A proline, set just after a histidine in a short loop, marked the binding site on the target, a methylamine utilization protein from Gammaproteobacteria. Around that loop lay strands rich in glutamate, a phenylalanine and a tyrosine, and a second loop carrying leucine, serine and aspartate. The binder was a nanobody of 124 residues. Every structure and outcome described here was computed, so statements about binding are predictions with no measured affinity behind them.

The target sequence: MLSKKSVVAGLVMMFVLTNASAADHTIMQNSKSFKLAGSQIEEMTIKAGDTIHFKNEDPFFHNIFSLSDLKTFDLGSYPAGESKAVVFDAAGEVEVECAIHPQMYLLLTVE

The starting nanobody: QVQLQESGGGLVQAGGSLRLSCAASGRTSGIRLMGWFRQAPGKEREFVAAVGVRIGQAYYADSVKGRFTISRDNAKNTVFLQMNSLKPEDTAVYYCAGGVFTYYAFTPENIDYWGKGTQVTVSS

In silico complex, binder last:
Amino acid sequence: MLSKKSVVAGLVMMFVLTNASAADHTIMQNSKSFKLAGSQIEEMTIKAGDTIHFKNEDPFFHNIFSLSDLKTFDLGSYPAGESKAVVFDAAGEVEVECAIHPQMYLLLTVE
Amino acid sequence: QVQLQESGGGLVQAGGSLRLSCAASGRTSGIRLMGWFRQAPGKEREFVAAVGVRIGQAYYADSVKGRFTISRDNAKNTVFLQMNSLKPEDTAVYYCAGGVFTYYAFTPENIDYWGKGTQVTVSS
Repeated sequence: MLSKKSVVAGLVMMFVLTNASAADHTIMQNSKSFKLAGSQIEEMTIKAGDTIHFKNEDPFFHNIFSLSDLKTFDLGSYPAGESKAVVFDAAGEVEVECAIHPQMYLLLTVE
Repeated sequence: QVQLQESGGGLVQAGGSLRLSCAASGRTSGIRLMGWFRQAPGKEREFVAAVGVRIGQAYYADSVKGRFTISRDNAKNTVFLQMNSLKPEDTAVYYCAGGVFTYYAFTPENIDYWGKGTQVTVSS
């Protein structure tokens, strides 16, 4: 939660820290890669408080986990068409991986 | 291709310290983890420690936790293993390793690049 002392009337220009709504992002797990808007990615920047939905778009199981100190989790495996969501509350960097397909890697920078 | 060059091995008395270095050169852009394995005579190569090349997350075998510290100098593509409170059972050839896969696949079978090894001998 941003401080009330920093509230400004600004609309699009964020010259001071303002209250921003948490965003939801969808990352596809497709062709044993992480994809955002159809493009394979290995890095992504999000804001603290954002949620990422990892959707399995392959015809086999995927997993999603992280061993990063900032955010440690393992959401198990899930079949085609299912999603798992993770909220990233703390600023810093998180490495997200698939335990089934070790080539799958995503570095999240949380601001 | 990637080349890994270890240094810092040697003979040390039990309770002593050594610092190993491993410099990586060549096309290192695909490496996600660098670390160390060791092999004592008659034993299989076993994991010691690893560090991520992006955010520096460190991983340790249970047998070395609290005694060994792995660190990395990104600017020089170099990893270090500070080995404190050495025991005779730490005696082994220590191999630098680089892998393009994530931590769960950081195993001898999946390692992409190996150094030639450096001998560490801990005398009682």

Residues are numbered sequentially along each chain, without an antibody numbering scheme. In the starting model, the binder's CDR1 and CDR2 loops met the target's acidic side chains, while CDR3 lay across the strands and reached the target's Pro102. Each mutant was made from the best design so far, called the reference, and was compared with it.

The first mutant had asparagine in place of Ile55, a CDR2 residue that packed against the target's Glu93 and Glu95. The modelled interaction got weaker, and the edit was dropped. The mutant could not be placed reliably on the target, so its contacts were unknown. Glutamate has a nonpolar stem beneath its charged tip, and isoleucine probably covered those stems better than a small amide could.

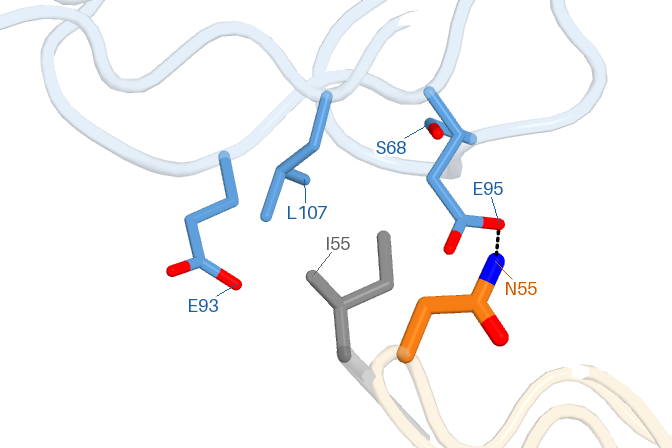
Asparagine in place of Ile55 near the target's Glu93, Glu95 and Leu107, with the old side chain in gray, the new one in orange and target residues in blue. Only one of the repeated predictions is pictured each time, with dashes for its possible hydrogen bonds; the description keeps to bonds found in a majority of the models.

Two CDR3 edits came together next, tryptophan in place of Phe101 and serine in place of Ala105. The phenylalanine had rested on the target's Pro102 and Gln103, and the alanine on Pro102. Predicted affinity fell, and neither edit was kept. No dependable binding geometry emerged. Both edits altered the nonpolar cover over the proline, one adding bulk and the other a hydroxyl, and either could have been responsible.

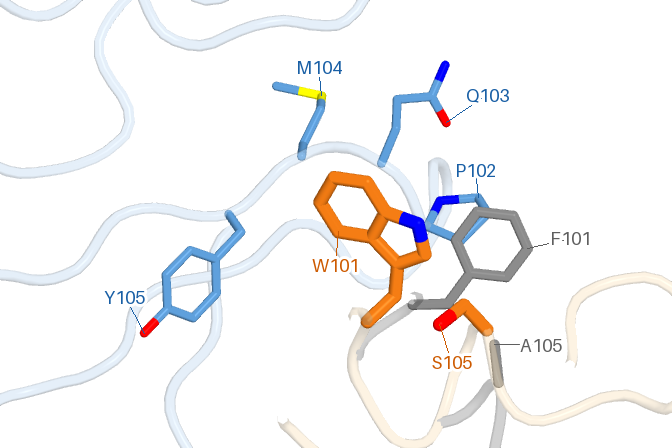
Tryptophan in place of Phe101 and serine in place of Ala105, with the target's Pro102, Gln103 and Tyr105.

Serine was then put in place of Gly52, a CDR2 residue with no lasting contact with the target. This was predicted to be advantageous, and the mutant became the reference. Ser52 formed a hydrogen bond to the target's Glu95. A hydroxyl is a good donor for a carboxylate, and serine apparently supplied one without crowding its neighbours.

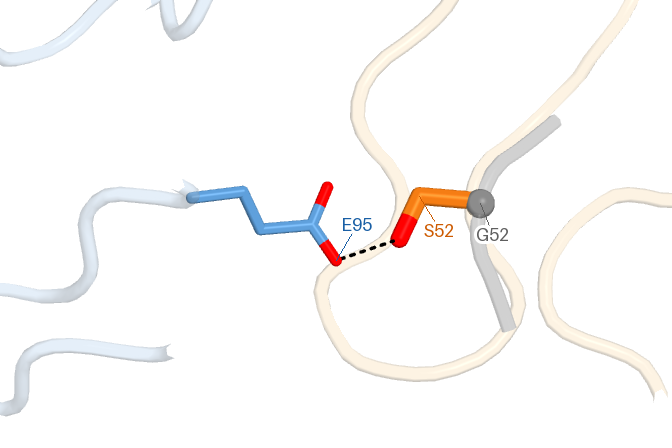
Serine in place of Gly52, beside the target's Glu95.

Another CDR2 mutant carried asparagine in place of Tyr59, whose ring had packed on the target's Leu67. The edit was predicted to be tolerated, with no real gain, so the reference stayed. Asn59 made no persistent contact with the target. That the ring could go at so little cost suggested that its packing contributed little.

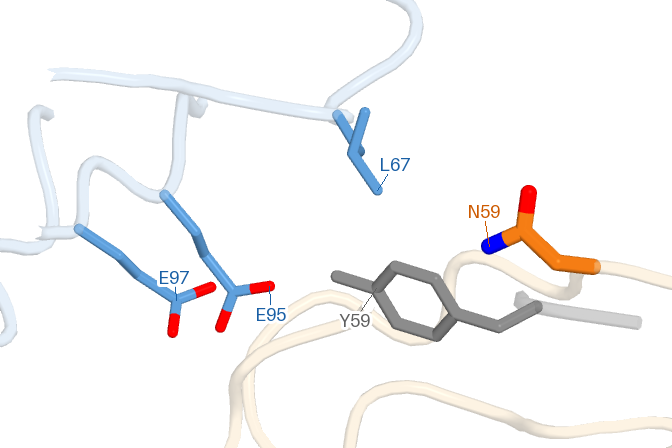
Asparagine in place of Tyr59, with the target's Leu67, Glu95 and Glu97.

Tyrosine in place of Arg32, in CDR1, was combined with tryptophan in place of Phe101. The arginine had formed a salt bridge with the target's Glu42 and packed on its Tyr105, while the phenylalanine lay on Pro102 and Gln103. Predicted affinity fell sharply, and the pair was discarded. The placement of the binder became uncertain. Tyrosine cannot supply the charge for a salt bridge, which was a plausible cost, but the tryptophan may also have contributed.

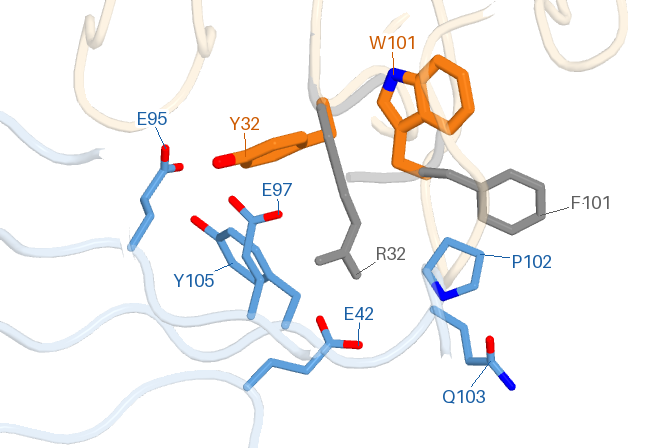
Tyrosine in place of Arg32 and tryptophan in place of Phe101, laid onto the earlier design's pose, with the target's Glu42, Pro102, Gln103 and Tyr105.

The next mutant had leucine in place of Tyr59 and proline in place of Tyr104. The first tyrosine had touched the target's Leu67, and the second, in CDR3, its Phe65 and Ala99. The modelled interaction got much weaker, leaving the reference unchanged. The model gave no trustworthy arrangement of the two chains. Since position 59 had already accepted asparagine, suspicion fell on the proline, which restricts the backbone and may have distorted CDR3, although it was never tested alone.

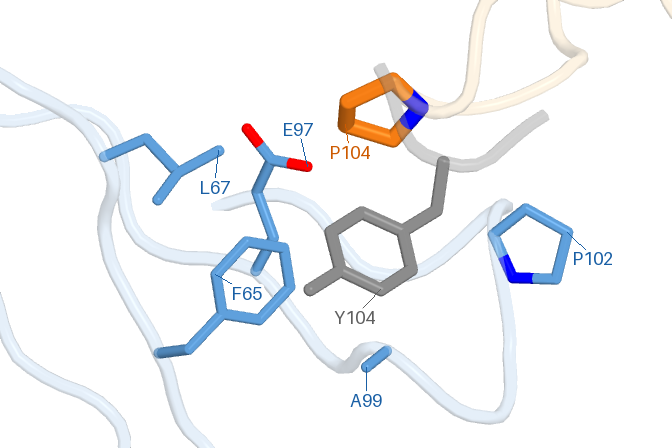
Proline in place of Tyr104, laid onto the earlier design's pose, with the target's Phe65, Leu67, Ala99 and Pro102.

Lysine in place of Tyr103 changed a CDR3 residue that had packed on the target's Leu67. The edit was predicted to be severely damaging and was rejected. No reliable complex was obtained. A positive charge might seem suited to so acidic a site, but this position had faced a leucine. The tyrosine may have provided nonpolar cover or supported the shape of its own loop, and a flexible, charged chain would do either job poorly.

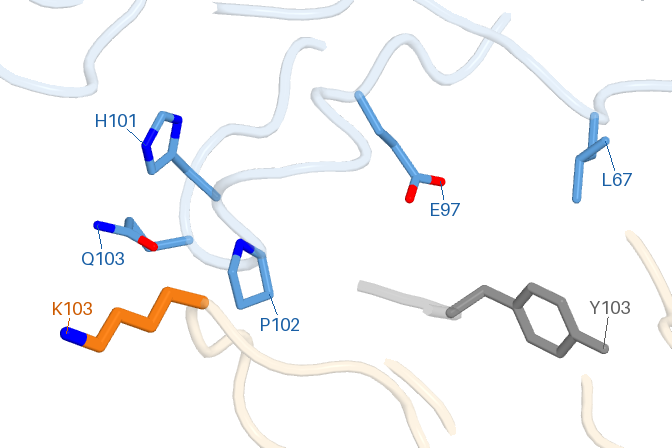
Lysine in place of Tyr103, laid onto the earlier design's pose, with the target's Leu67, Glu97 and Pro102.

Phenylalanine in place of Tyr104 removed only the hydroxyl from the ring that lay against the target's Phe65 and Ala99. Predicted affinity held about level, and the edit was not adopted. Phe104 had no stable contact with the target. The binder also lost the packing of Gln57 on Ser68, of Phe101 on Gln103 and of Thr102 on Tyr105. These losses did not explain the unchanged outcome, though they hinted that the tyrosine's own contacts were dispensable.

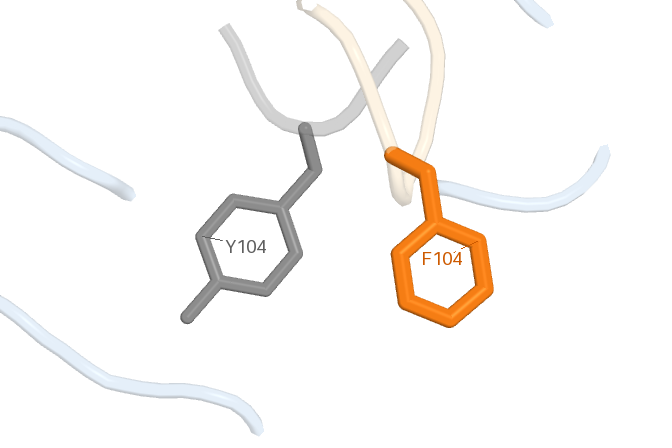
Phenylalanine in place of Tyr104, with the old binder laid onto the new pose and no target residue near enough to be drawn.

Threonine in place of Arg32 was paired with phenylalanine in place of Tyr103. The arginine had engaged the target's Glu42 and Tyr105, and the tyrosine its Leu67. There was a large fall in predicted affinity, and both edits were set aside. The binder's position could not be established. Threonine has neither the charge nor the reach of arginine, which made it the likelier cause, but a role for the tyrosine's hydroxyl could not be excluded.

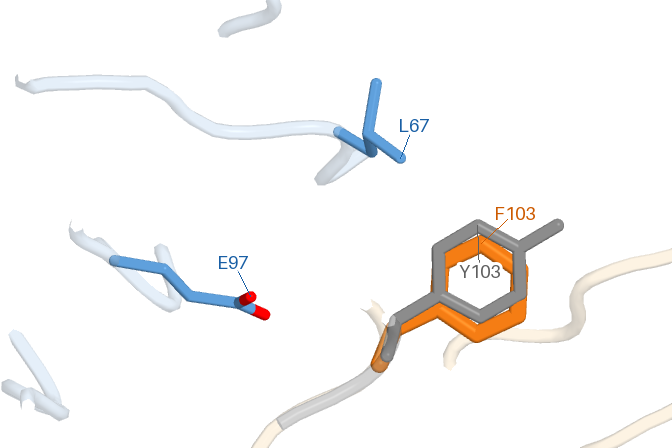
Phenylalanine in place of Tyr103, with the target's Leu67 and Glu97.

Asparagine in place of Ser52 came with threonine in place of Phe101. The serine had donated a hydrogen bond to the target's Glu95, and the phenylalanine had covered Pro102 and Gln103. Together the edits were predicted to be highly damaging, so the reference stood. The mutant had no well-defined position on the target. Asparagine may have been too large for a place first held by glycine, or threonine too small to replace a ring lying on proline.

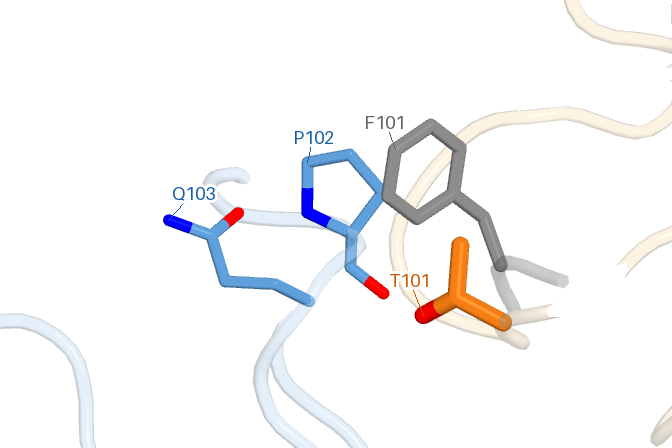
Threonine in place of Phe101, laid onto the earlier design's pose, with the target's Pro102 and Gln103.

In CDR2, lysine in place of Ile55 was tried with asparagine in place of Gln57. The isoleucine had packed on the target's Glu93 and Glu95. The glutamine had packed on Ser68 and hydrogen-bonded to both the backbone and the side chain of Asp69. The modelled interaction became far weaker, and neither edit survived. Without a credible complex, the cause could only be guessed. Lysine may have lost the isoleucine's compact fit despite its complementary charge, and asparagine, shorter than glutamine by a methylene, may have fallen short of Asp69.

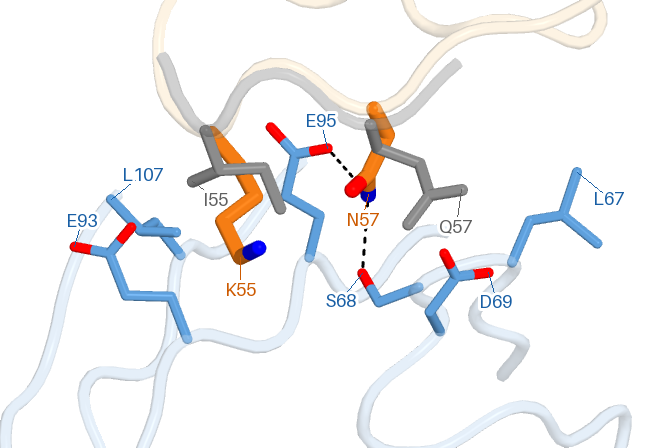
Lysine in place of Ile55 and asparagine in place of Gln57, with the target's Ser68, Asp69, Glu93 and Glu95.

Threonine in place of Gln57 and methionine in place of Phe101 altered the residues that held the target's Ser68 and Asp69 on one side and its Pro102 and Gln103 on the other. Predicted affinity fell, and the mutant was not kept. Thr57 only grazed Leu67, Ser68 and Glu95, and Met101 merely brushed Pro102. The binder's Thr102 also stopped packing on the target's Tyr105. The loss of the glutamine's hydrogen bonds and of the flat ring probably loosened the interface, in unknown proportions.

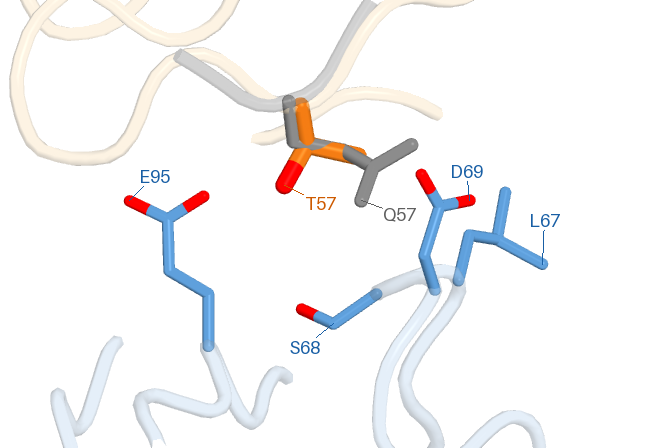
Threonine in place of Gln57, with the target's Leu67, Ser68, Asp69 and Glu95.

Arginine was put in place of Ala105, the small CDR3 residue touching the target's Pro102. The modelled interaction got stronger, and this mutant took over as the reference. Arg105 still packed on Pro102, while the binder's Phe101 lost its contact with Gln103. The contacts alone did not account for the gain. A longer side chain may have covered the proline more fully, and its charge may have suited the acidic surroundings.

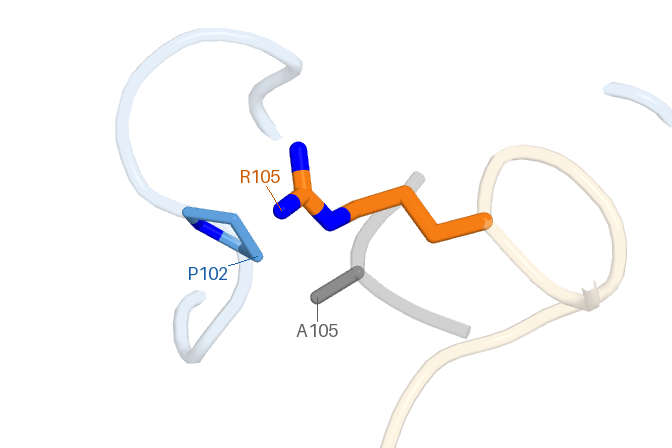
Arginine in place of Ala105, against the target's Pro102.

Threonine in place of Ala58 was combined with alanine in place of Tyr104. The CDR2 alanine had no regular target contact, whereas the tyrosine had packed on the target's Phe65 and Ala99. Predicted affinity rose, and both edits entered the reference. Thr58 stayed clear of the target, Ala104 packed on Phe65, and the binder's Arg105 gained a salt bridge with the target's Glu97. Removing the large ring may have made room for the arginine, although an indirect effect of Thr58 remained possible.

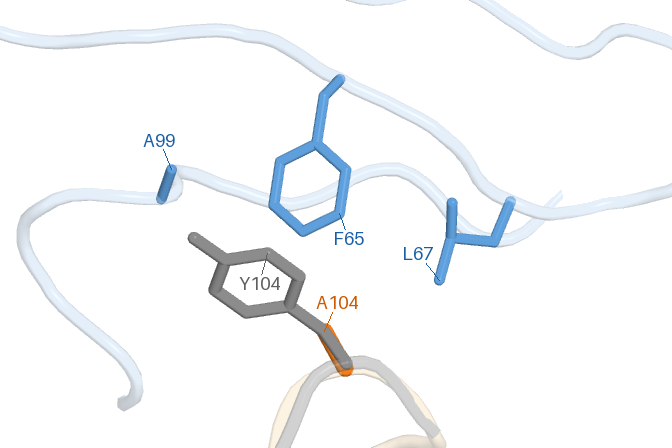
Alanine in place of Tyr104, with the target's Phe65, Leu67 and Ala99.

Histidine in place of Thr102 changed a CDR3 residue that hydrogen-bonded to the target's Glu97 and packed on Glu97 and Tyr105. It was predicted to be very damaging and was not retained. His102 hydrogen-bonded to and packed on both Glu95 and Glu97, but no longer lay on Tyr105. Elsewhere, the binder's Arg105 lost its salt bridge, and Gln57 lost a hydrogen bond it had by then formed with the backbone of Leu67. The larger ring seemed to have won its own contacts by disturbing those around it.

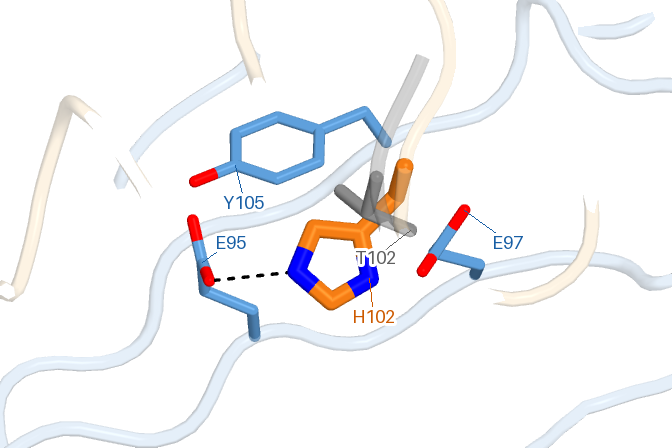
Histidine in place of Thr102, with the target's Glu95, Glu97 and Tyr105.

Valine was tried in place of Arg105. In the reference, the arginine formed the salt bridge with the target's Glu97, hydrogen-bonded to the backbone of Ala99, and packed on Ala99 and Pro102. Predicted affinity fell steeply, so the arginine stayed. Val105 touched only Pro102, and the binder's Gln57 lost its bond to the Leu67 backbone. Packing gained by Arg54 on the target's Tyr105 and by Tyr59 on Leu67 did not compensate. A short, branched side chain probably could not reach far enough along the target's loop.

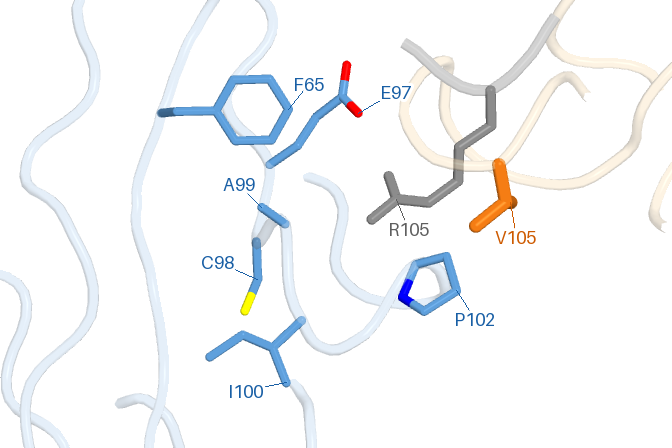
Valine in place of Arg105, with the target's Glu97, Ala99 and Pro102.

Valine in place of Leu33 came with tryptophan in place of Arg105. The CDR1 leucine had no sustained target contact, while the arginine engaged the target's Glu97, Ala99 and Pro102. The modelled interaction got stronger, and the pair was carried forward. Val33 likewise made no lasting contact, and Trp105 packed on Ala99 and Pro102 without the arginine's salt bridge or hydrogen bond. A broad ring on these nonpolar residues plausibly made up for the lost polar contacts, suggesting that reach and coverage mattered more than charge here. The share owed to Val33 was not isolated.

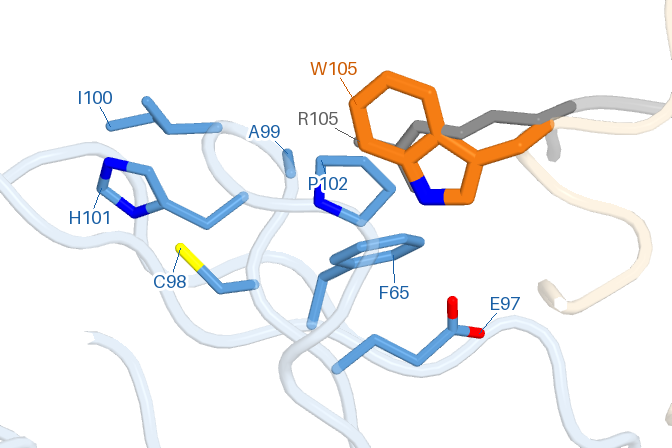
Tryptophan in place of Arg105, with the target's Glu97, Ala99, His101 and Pro102.

That mutant was the best design overall, with a confidently modelled interface and a predicted affinity far above that of the start. It carried valine in place of Leu33, serine in place of Gly52, threonine in place of Ala58, alanine in place of Tyr104 and tryptophan in place of Ala105.

Its sequence: QVQLQESGGGLVQAGGSLRLSCAASGRTSGIRVMGWFRQAPGKEREFVAAVSVRIGQTYYADSVKGRFTISRDNAKNTVFLQMNSLKPEDTAVYYCAGGVFTYAWFTPENIDYWGKGTQVTVSS

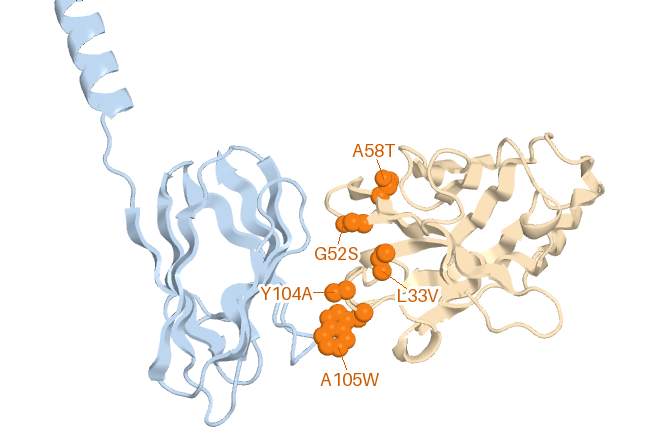
The whole final complex, with the target in pale blue, the binder in pale orange and the side chains that differ from the start as orange spheres.

The predictions favored a binder that met the target's acidic residues with well-fitted partners. Arg32 and Arg54 formed salt bridges with the target's Glu42 and Glu43, although Arg54 was never varied and Arg32 only alongside other edits. Small hydroxyl side chains, Ser52 and Thr102, suited Glu95 and Glu97. The nonpolar Ile55 covered Glu93 and Glu95, and the long amide of Gln57 reached the loop from Leu67 to Asp69.

Around the target's Pro102, the predictions favored broad packing, with phenylalanine at binder position 101 and a large side chain, tryptophan or arginine, at 105. Alanine sufficed at 104, against the target's Phe65, and position 59 needed no ring. Tyr103 was best left alone, even though it had no steady target contact in the final model. The single edits to avoid were asparagine at 55, histidine at 102, lysine at 103 and valine at 105. Paired edits also cautioned against proline at 104 and against replacing Arg32, Gln57 or Phe101. Acidic as the site was, added positive charge was no dependable route to higher predicted affinity, and the size and shape of each side chain appeared to matter at least as much.